Student: A leucine on one helix anchors a hydrophobic patch amid lysines and arginines. That is our site, on a bacterial RelE/ParE family toxin of a type II toxin-antitoxin system.

The target is: MTYQIRIPKVVQKQLQKLKEPTRQRILDSLRQMQEQPRFGNAIKMKNSEGYRLRVGDYRVLYDIDDAAQVVTIRRVAHRRDVYRAP

The starting antibody Fv is: VH: QVQLVQSGAEVKKPGSSVKVSCKASGGTFEIYNFSWVRQAPGQGLEYLGWILPVVDMKKYNEKFKGRVTITADKSTSTAYMELSSLRSEDTAVYYCAREDFDVETDEELEYWGQGTMVTVSS VL: DVVMTQSPLSLPVTLGQPASISCRSSQSVLDEYGNTELYWFQQRPGQSPRRLIYKVSNRDSGVPDRFSGSGSGTDFTLKISRVEAEDVGVYYCMQDAQVPYTFGQGTKLEIK

How do they meet?

Tutor: The first two VH loops cover that leucine, Leu27, along with Ile5, Ile7 and Leu30, while acidic side chains meet the basic surroundings. Every structure and binding verdict here comes from computation, with no experiment behind it. Numbering is sequential along each chain; binder residues carry VH or VL, and the rest are the target's.

Student: What comes of VH Thr28 to Tyr, VH Tyr32 to Ala, VH Val55 to Tyr and VH Glu99 to Asp?

Tutor: The set is predicted to be severely damaging, leaving no reliable pose. VH Val55 normally nestles against Ile5, Ile7 and Leu30, where tyrosine may not fit. The Arg23 hydrogen bond from VH Thr28 and the Gln16 packing from VH Tyr32 are also at risk.

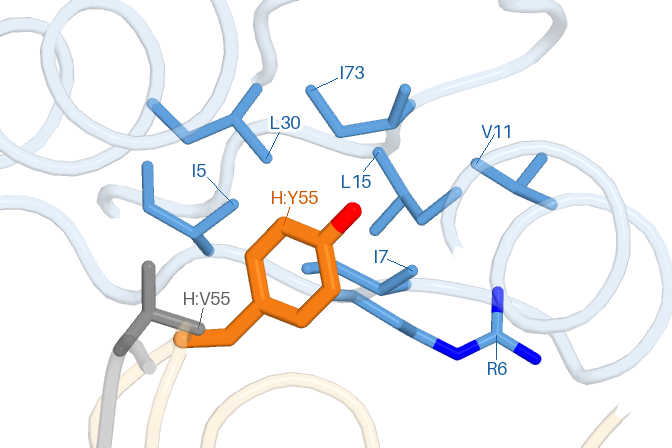
VH Val55 to Tyr is laid onto the starting pose near Ile5, Ile7 and Leu30, with the old side chain gray, the new orange and target residues blue. Dashes in these pictures mark polar contacts in a single prediction; the text counts only contacts that most of the models share.

Student: And VH Val54 to Tyr alone?

Tutor: That is expected to reduce affinity sharply. This CDR-H2 valine rests on Leu27, and with tyrosine the complex cannot be placed confidently. Presumably the ring is too bulky.

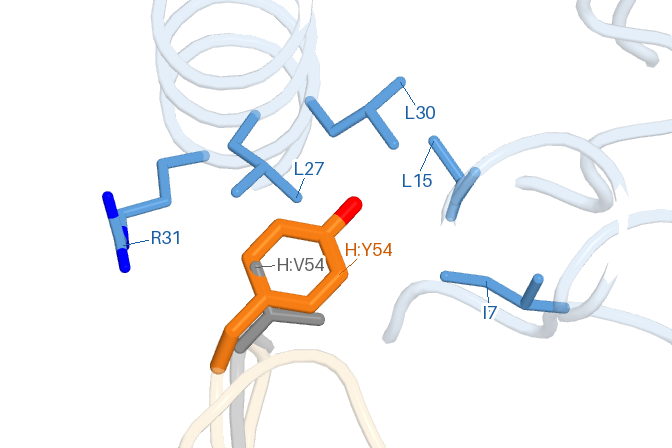
VH Val54 to Tyr is shown with Leu27, Leu30 and Arg31.

Student: What about VH Ile31 to Val, VH Met57 to Glu, VH Val103 to Thr and VH Glu110 to Met?

Tutor: This variant is expected to enhance affinity and becomes the template, the design that further replacements build on. VH Val31 keeps Gln16 and Leu27, trades Arg23 for Leu15 and adds a backbone hydrogen bond to Gln16. VH Glu57 lies against Arg6 as methionine does, now with a complementary charge, and hydrogen-bonds to the Ile7 backbone. The two CDR-H3 positions make no lasting contact, and no single replacement can take the credit.

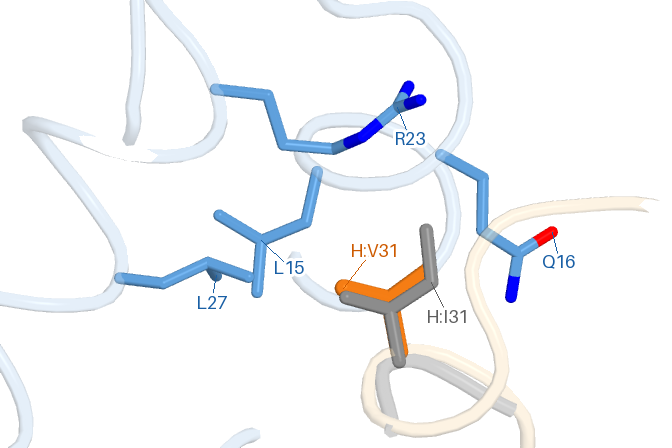
VH Ile31 to Val appears among Leu15, Gln16, Arg23 and Leu27.

Student: How does VH Tyr32 to Phe fare?

Tutor: It is expected to reduce affinity. Either ring in this CDR-H1 position lies against Gln16, so the contacts do not explain why the hydroxyl matters.

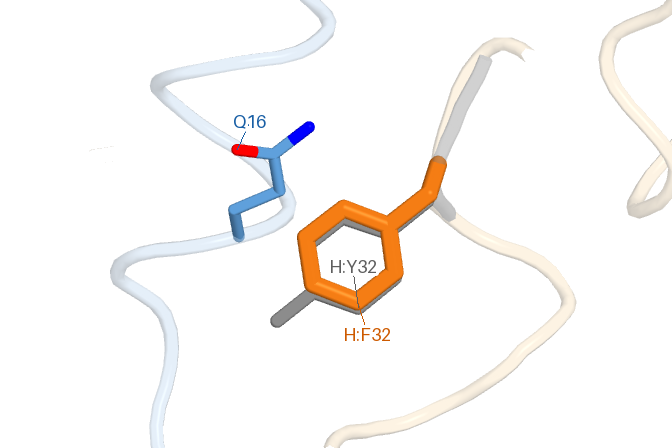
VH Tyr32 to Phe is shown beside Gln16.

Student: Take VH Val31 to Ile, VH Asp100 to Val, VH Glu107 to Asp and VH Met110 to Glu.

Tutor: Together they are predicted to be damaging. VH Ile31 returns from Leu15 to Arg23 but keeps the backbone bond to Gln16, so that bond does not require valine. The replaced CDR-H3 residues hardly reach the target, yet VH Phe101 loses Lys13 and VH Asp106 loses its salt bridge to Lys17, suggesting an indirect disturbance of the loop.

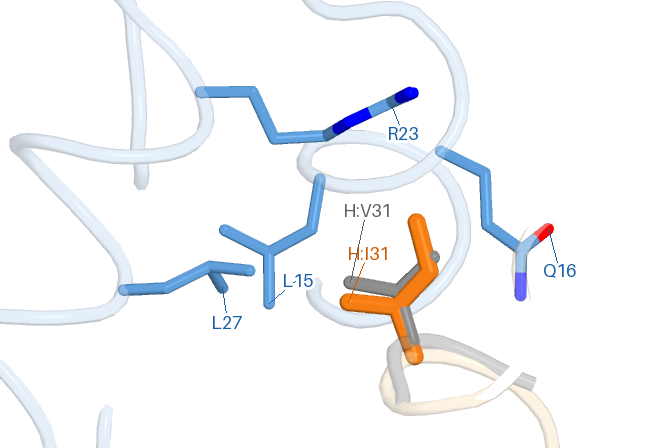
VH Val31 to Ile is drawn with Leu15, Gln16, Arg23 and Leu27.

Student: What of VH Thr28 to Ser, VH Val31 to Gln, VH Val55 to Thr and VL Tyr33 to Trp?

Tutor: They are expected to reduce affinity greatly, and no convincing pose emerges. Both valines sit on the hydrophobic patch, where burying polar groups is probably costly. Tryptophan may also fit poorly where VL Tyr33 covers Pro8 and Val10.

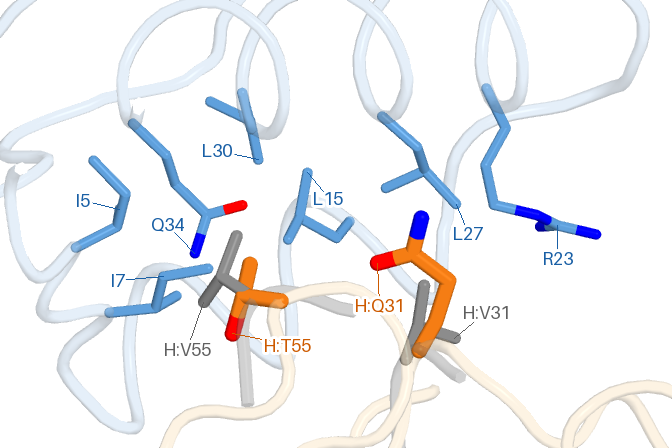
VH Val31 to Gln and VH Val55 to Thr are laid onto the template's pose near Ile7, Leu27 and Leu30.

Student: And VH Thr28 to Tyr, VH Glu30 to Tyr, VH Val54 to Tyr and VH Glu99 to Gln?

Tutor: This combination is predicted to be highly damaging, with its placement uncertain. It removes the charges that pair VH Glu30 with Arg31 and VH Glu99 with Lys9. However, VH Tyr54 is very harmful alone in the starting design, so the cost of losing those charges stays unknown.

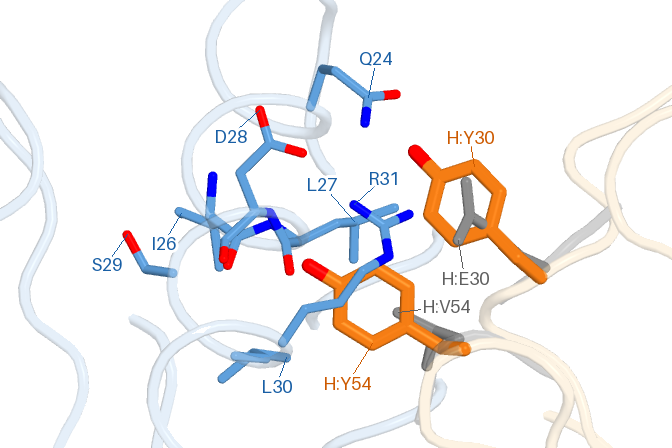
VH Val54 to Tyr and VH Glu30 to Tyr are overlaid on the template's pose by Leu27 and Arg31.

Student: Consider VH Phe29 to Lys, VH Val31 to Ser, VH Glu57 to Phe and VH Phe101 to Tyr.

Tutor: A steep reduction in affinity is expected, without a dependable pose to inspect. Serine offers Leu27 less hydrophobic surface, and phenylalanine cannot reproduce the glutamate's hydrogen bond to Ile7. VH Phe29 has no stable target contact, but it may support its loop from within.

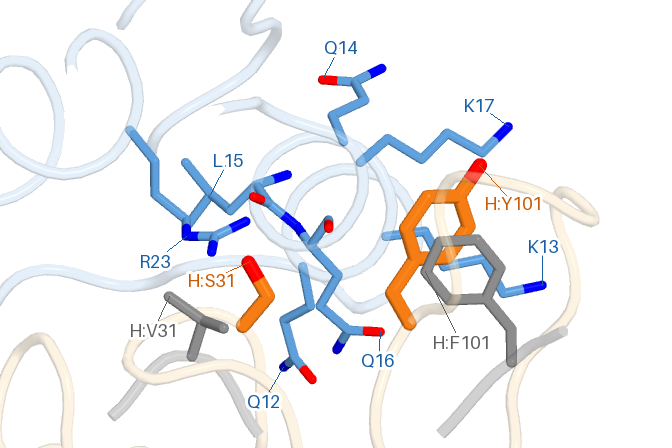
VH Val31 to Ser and VH Phe101 to Tyr are laid onto the template's pose near Lys13, Gln16 and Lys17.

Student: How about VH Tyr32 to Phe, VH Leu52 to Ile, VH Val55 to Ile and VH Glu57 to Asp?

Tutor: Though chemically conservative, they are predicted to be severely damaging, and the binder finds no clear pose. In the template, VH Leu52, VH Val55 and VH Glu57 all meet Ile7. Altered branching, added bulk and shorter reach may together spoil that fit.

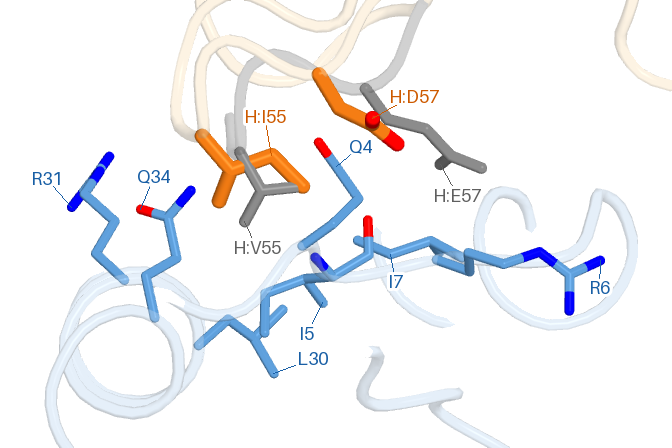
VH Val55 to Ile and VH Glu57 to Asp are overlaid on the template's pose by Ile5, Arg6 and Ile7.

Student: What does VL Asp60 to Leu do?

Tutor: It is predicted to be strongly advantageous, and this variant becomes the template. Neither residue at this CDR-L2 position holds a target contact. Elsewhere, VH Phe101 leaves Lys17 and gains Lys9, Gln12 and a backbone hydrogen bond to Gln16, while VH Glu30 slips off Leu27. The effect seems indirect, and the contacts do not reveal its cause.

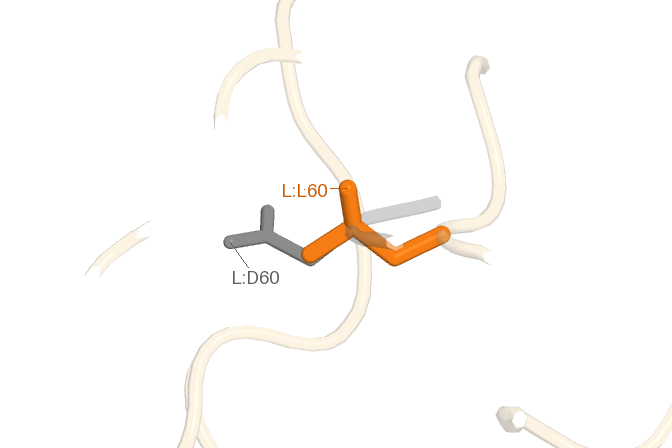
VL Asp60 to Leu is shown with no target residue near enough to draw.

Student: And VH Tyr32 to Phe, VH Leu52 to Ile, VL Glu32 to Phe and VL Tyr33 to Pro?

Tutor: These are expected to reduce affinity sharply. Both VH positions keep their partners, whereas CDR-L1 gives up its salt bridges to Arg6 and Arg74 and its cover of Pro8 and Val10. That points toward the VL replacements without isolating them.

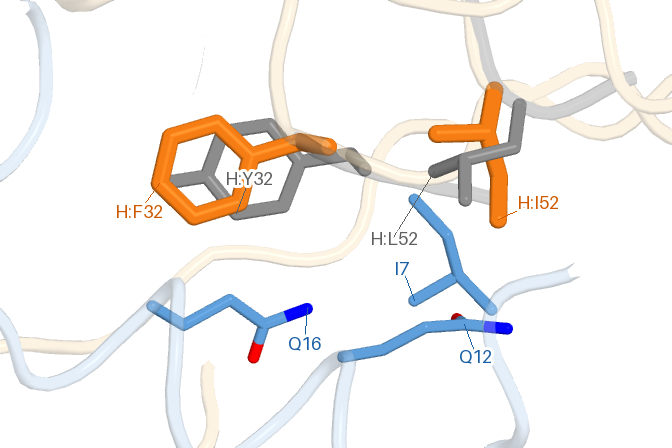
VH Leu52 to Ile and VH Tyr32 to Phe appear with Ile7, Gln12 and Gln16.

Student: What follows from VH Val31 to Thr, VH Asn33 to Tyr, VH Leu52 to Ser and VL Tyr33 to Met?

Tutor: Heavy damage is predicted, with no trustworthy pose. Serine probably cannot fill the space VH Leu52 occupies against Ile7 and Gln12, and threonine would bring a hydroxyl near Leu27.

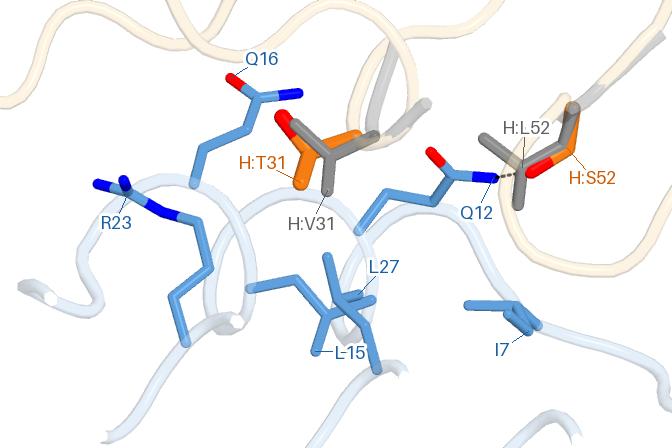
VH Val31 to Thr and VH Leu52 to Ser are laid onto the template's pose near Ile7, Gln12 and Leu27.

Student: Take VH Tyr32 to Leu, VH Phe101 to Tyr, VH Thr103 to Tyr and VL Glu32 to Tyr.

Tutor: The variant is expected to reduce affinity greatly. VH Tyr103 gains a hydrogen bond to the Gln16 backbone, but VH Tyr101 lets go of Lys9, Gln12 and Lys13, and the VL Glu32 salt bridges vanish. VH Lys59 also approaches Arg6, and VL Lys55 nears Lys13, likely adding repulsion.

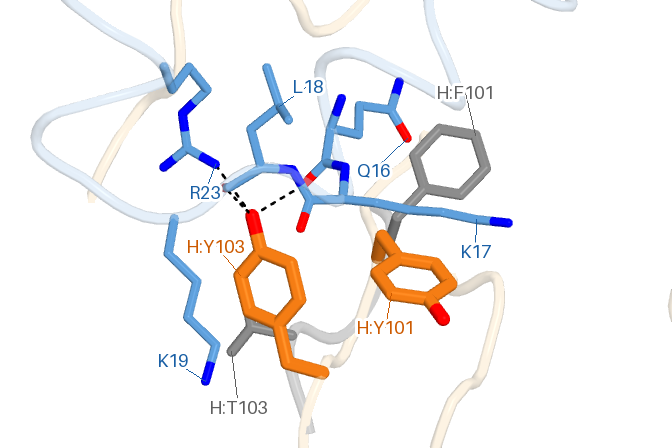
VH Phe101 to Tyr and VH Thr103 to Tyr are shown by Gln16 and Lys17, with the template laid onto the variant's pose.

Student: What about VH Asn33 to Tyr, VH Val54 to Gln, VH Glu57 to Asp and VL Glu32 to Tyr?

Tutor: They are predicted to be damaging, and the binder shifts. VH Tyr33 settles against Gln12, and VH Gln54 keeps Leu27 while hydrogen-bonding to Asp28. These gains apparently fail to repay the lost salt bridges to Arg6, Arg74 and Arg31, or the Ile7 backbone bond that the shorter VH Asp57 misses.

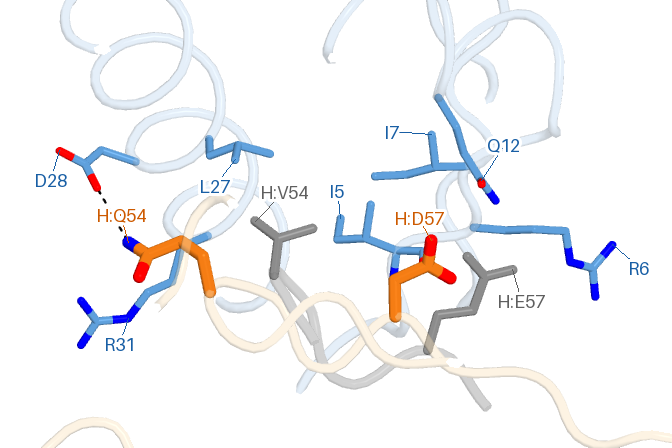
VH Glu57 to Asp and VH Val54 to Gln are drawn with Arg6, Ile7, Leu27 and Asp28.

Student: And VL Tyr33 to Leu?

Tutor: It is predicted to be tolerated, with essentially no change, so the template keeps tyrosine. Leucine retains Val10 but loses Pro8, suggesting that a ring is not essential here.

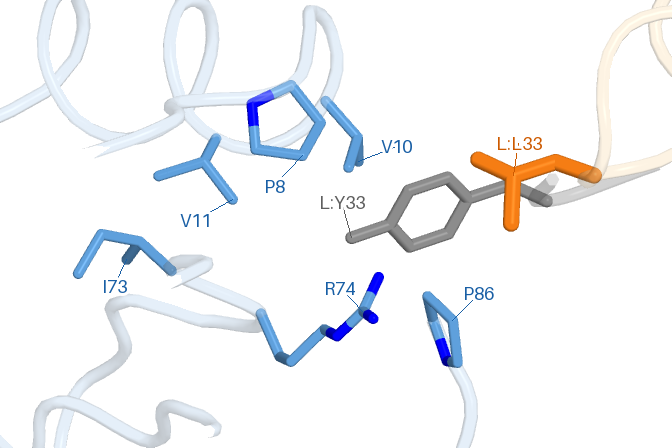
VL Tyr33 to Leu appears beside Pro8 and Val10.

Student: Which design comes out best?

Tutor: The one carrying VH Ile31 to Val, VH Met57 to Glu, VH Val103 to Thr, VH Glu110 to Met and VL Asp60 to Leu, which together are expected to enhance affinity greatly over the start.

Its sequence is: VH: QVQLVQSGAEVKKPGSSVKVSCKASGGTFEVYNFSWVRQAPGQGLEYLGWILPVVDEKKYNEKFKGRVTITADKSTSTAYMELSSLRSEDTAVYYCAREDFDTETDEELMYWGQGTMVTVSS VL: DVVMTQSPLSLPVTLGQPASISCRSSQSVLDEYGNTELYWFQQRPGQSPRRLIYKVSNRLSGVPDRFSGSGSGTDFTLKISRVEAEDVGVYYCMQDAQVPYTFGQGTKLEIK

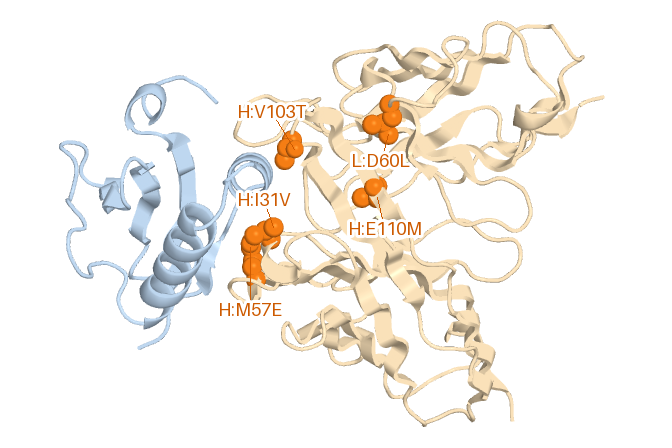
The final complex shows the target pale blue, the binder pale orange and side chains differing from the start as orange spheres.

Student: So what does this target want from a binder?

Tutor: The predictions favor compact aliphatic side chains over the hydrophobic patch: VH Val31 and VH Val54 on Leu27, and VH Leu52 and VH Val55 around Ile7. They favor aromatic rings beside Gln16, namely VH Tyr32 with its hydroxyl and VH Phe101, while VL Tyr33 can give way to leucine.

Around that core they favor acids: VH Glu30 for Arg31, VH Glu57 beside Arg6, VL Glu32 for Arg6 and Arg74, VH Asp106 for Lys13 and Lys17, and VH Glu99, VL Glu37 and VL Asp96 for Lys9. Away from the interface, VL Leu60 is preferred to aspartate.

They argue most directly against VH Tyr54 and VH Phe32. Polar or bulky residues over the patch, and aromatics in place of the paired acids, also look worth avoiding, although that evidence comes from combined replacements.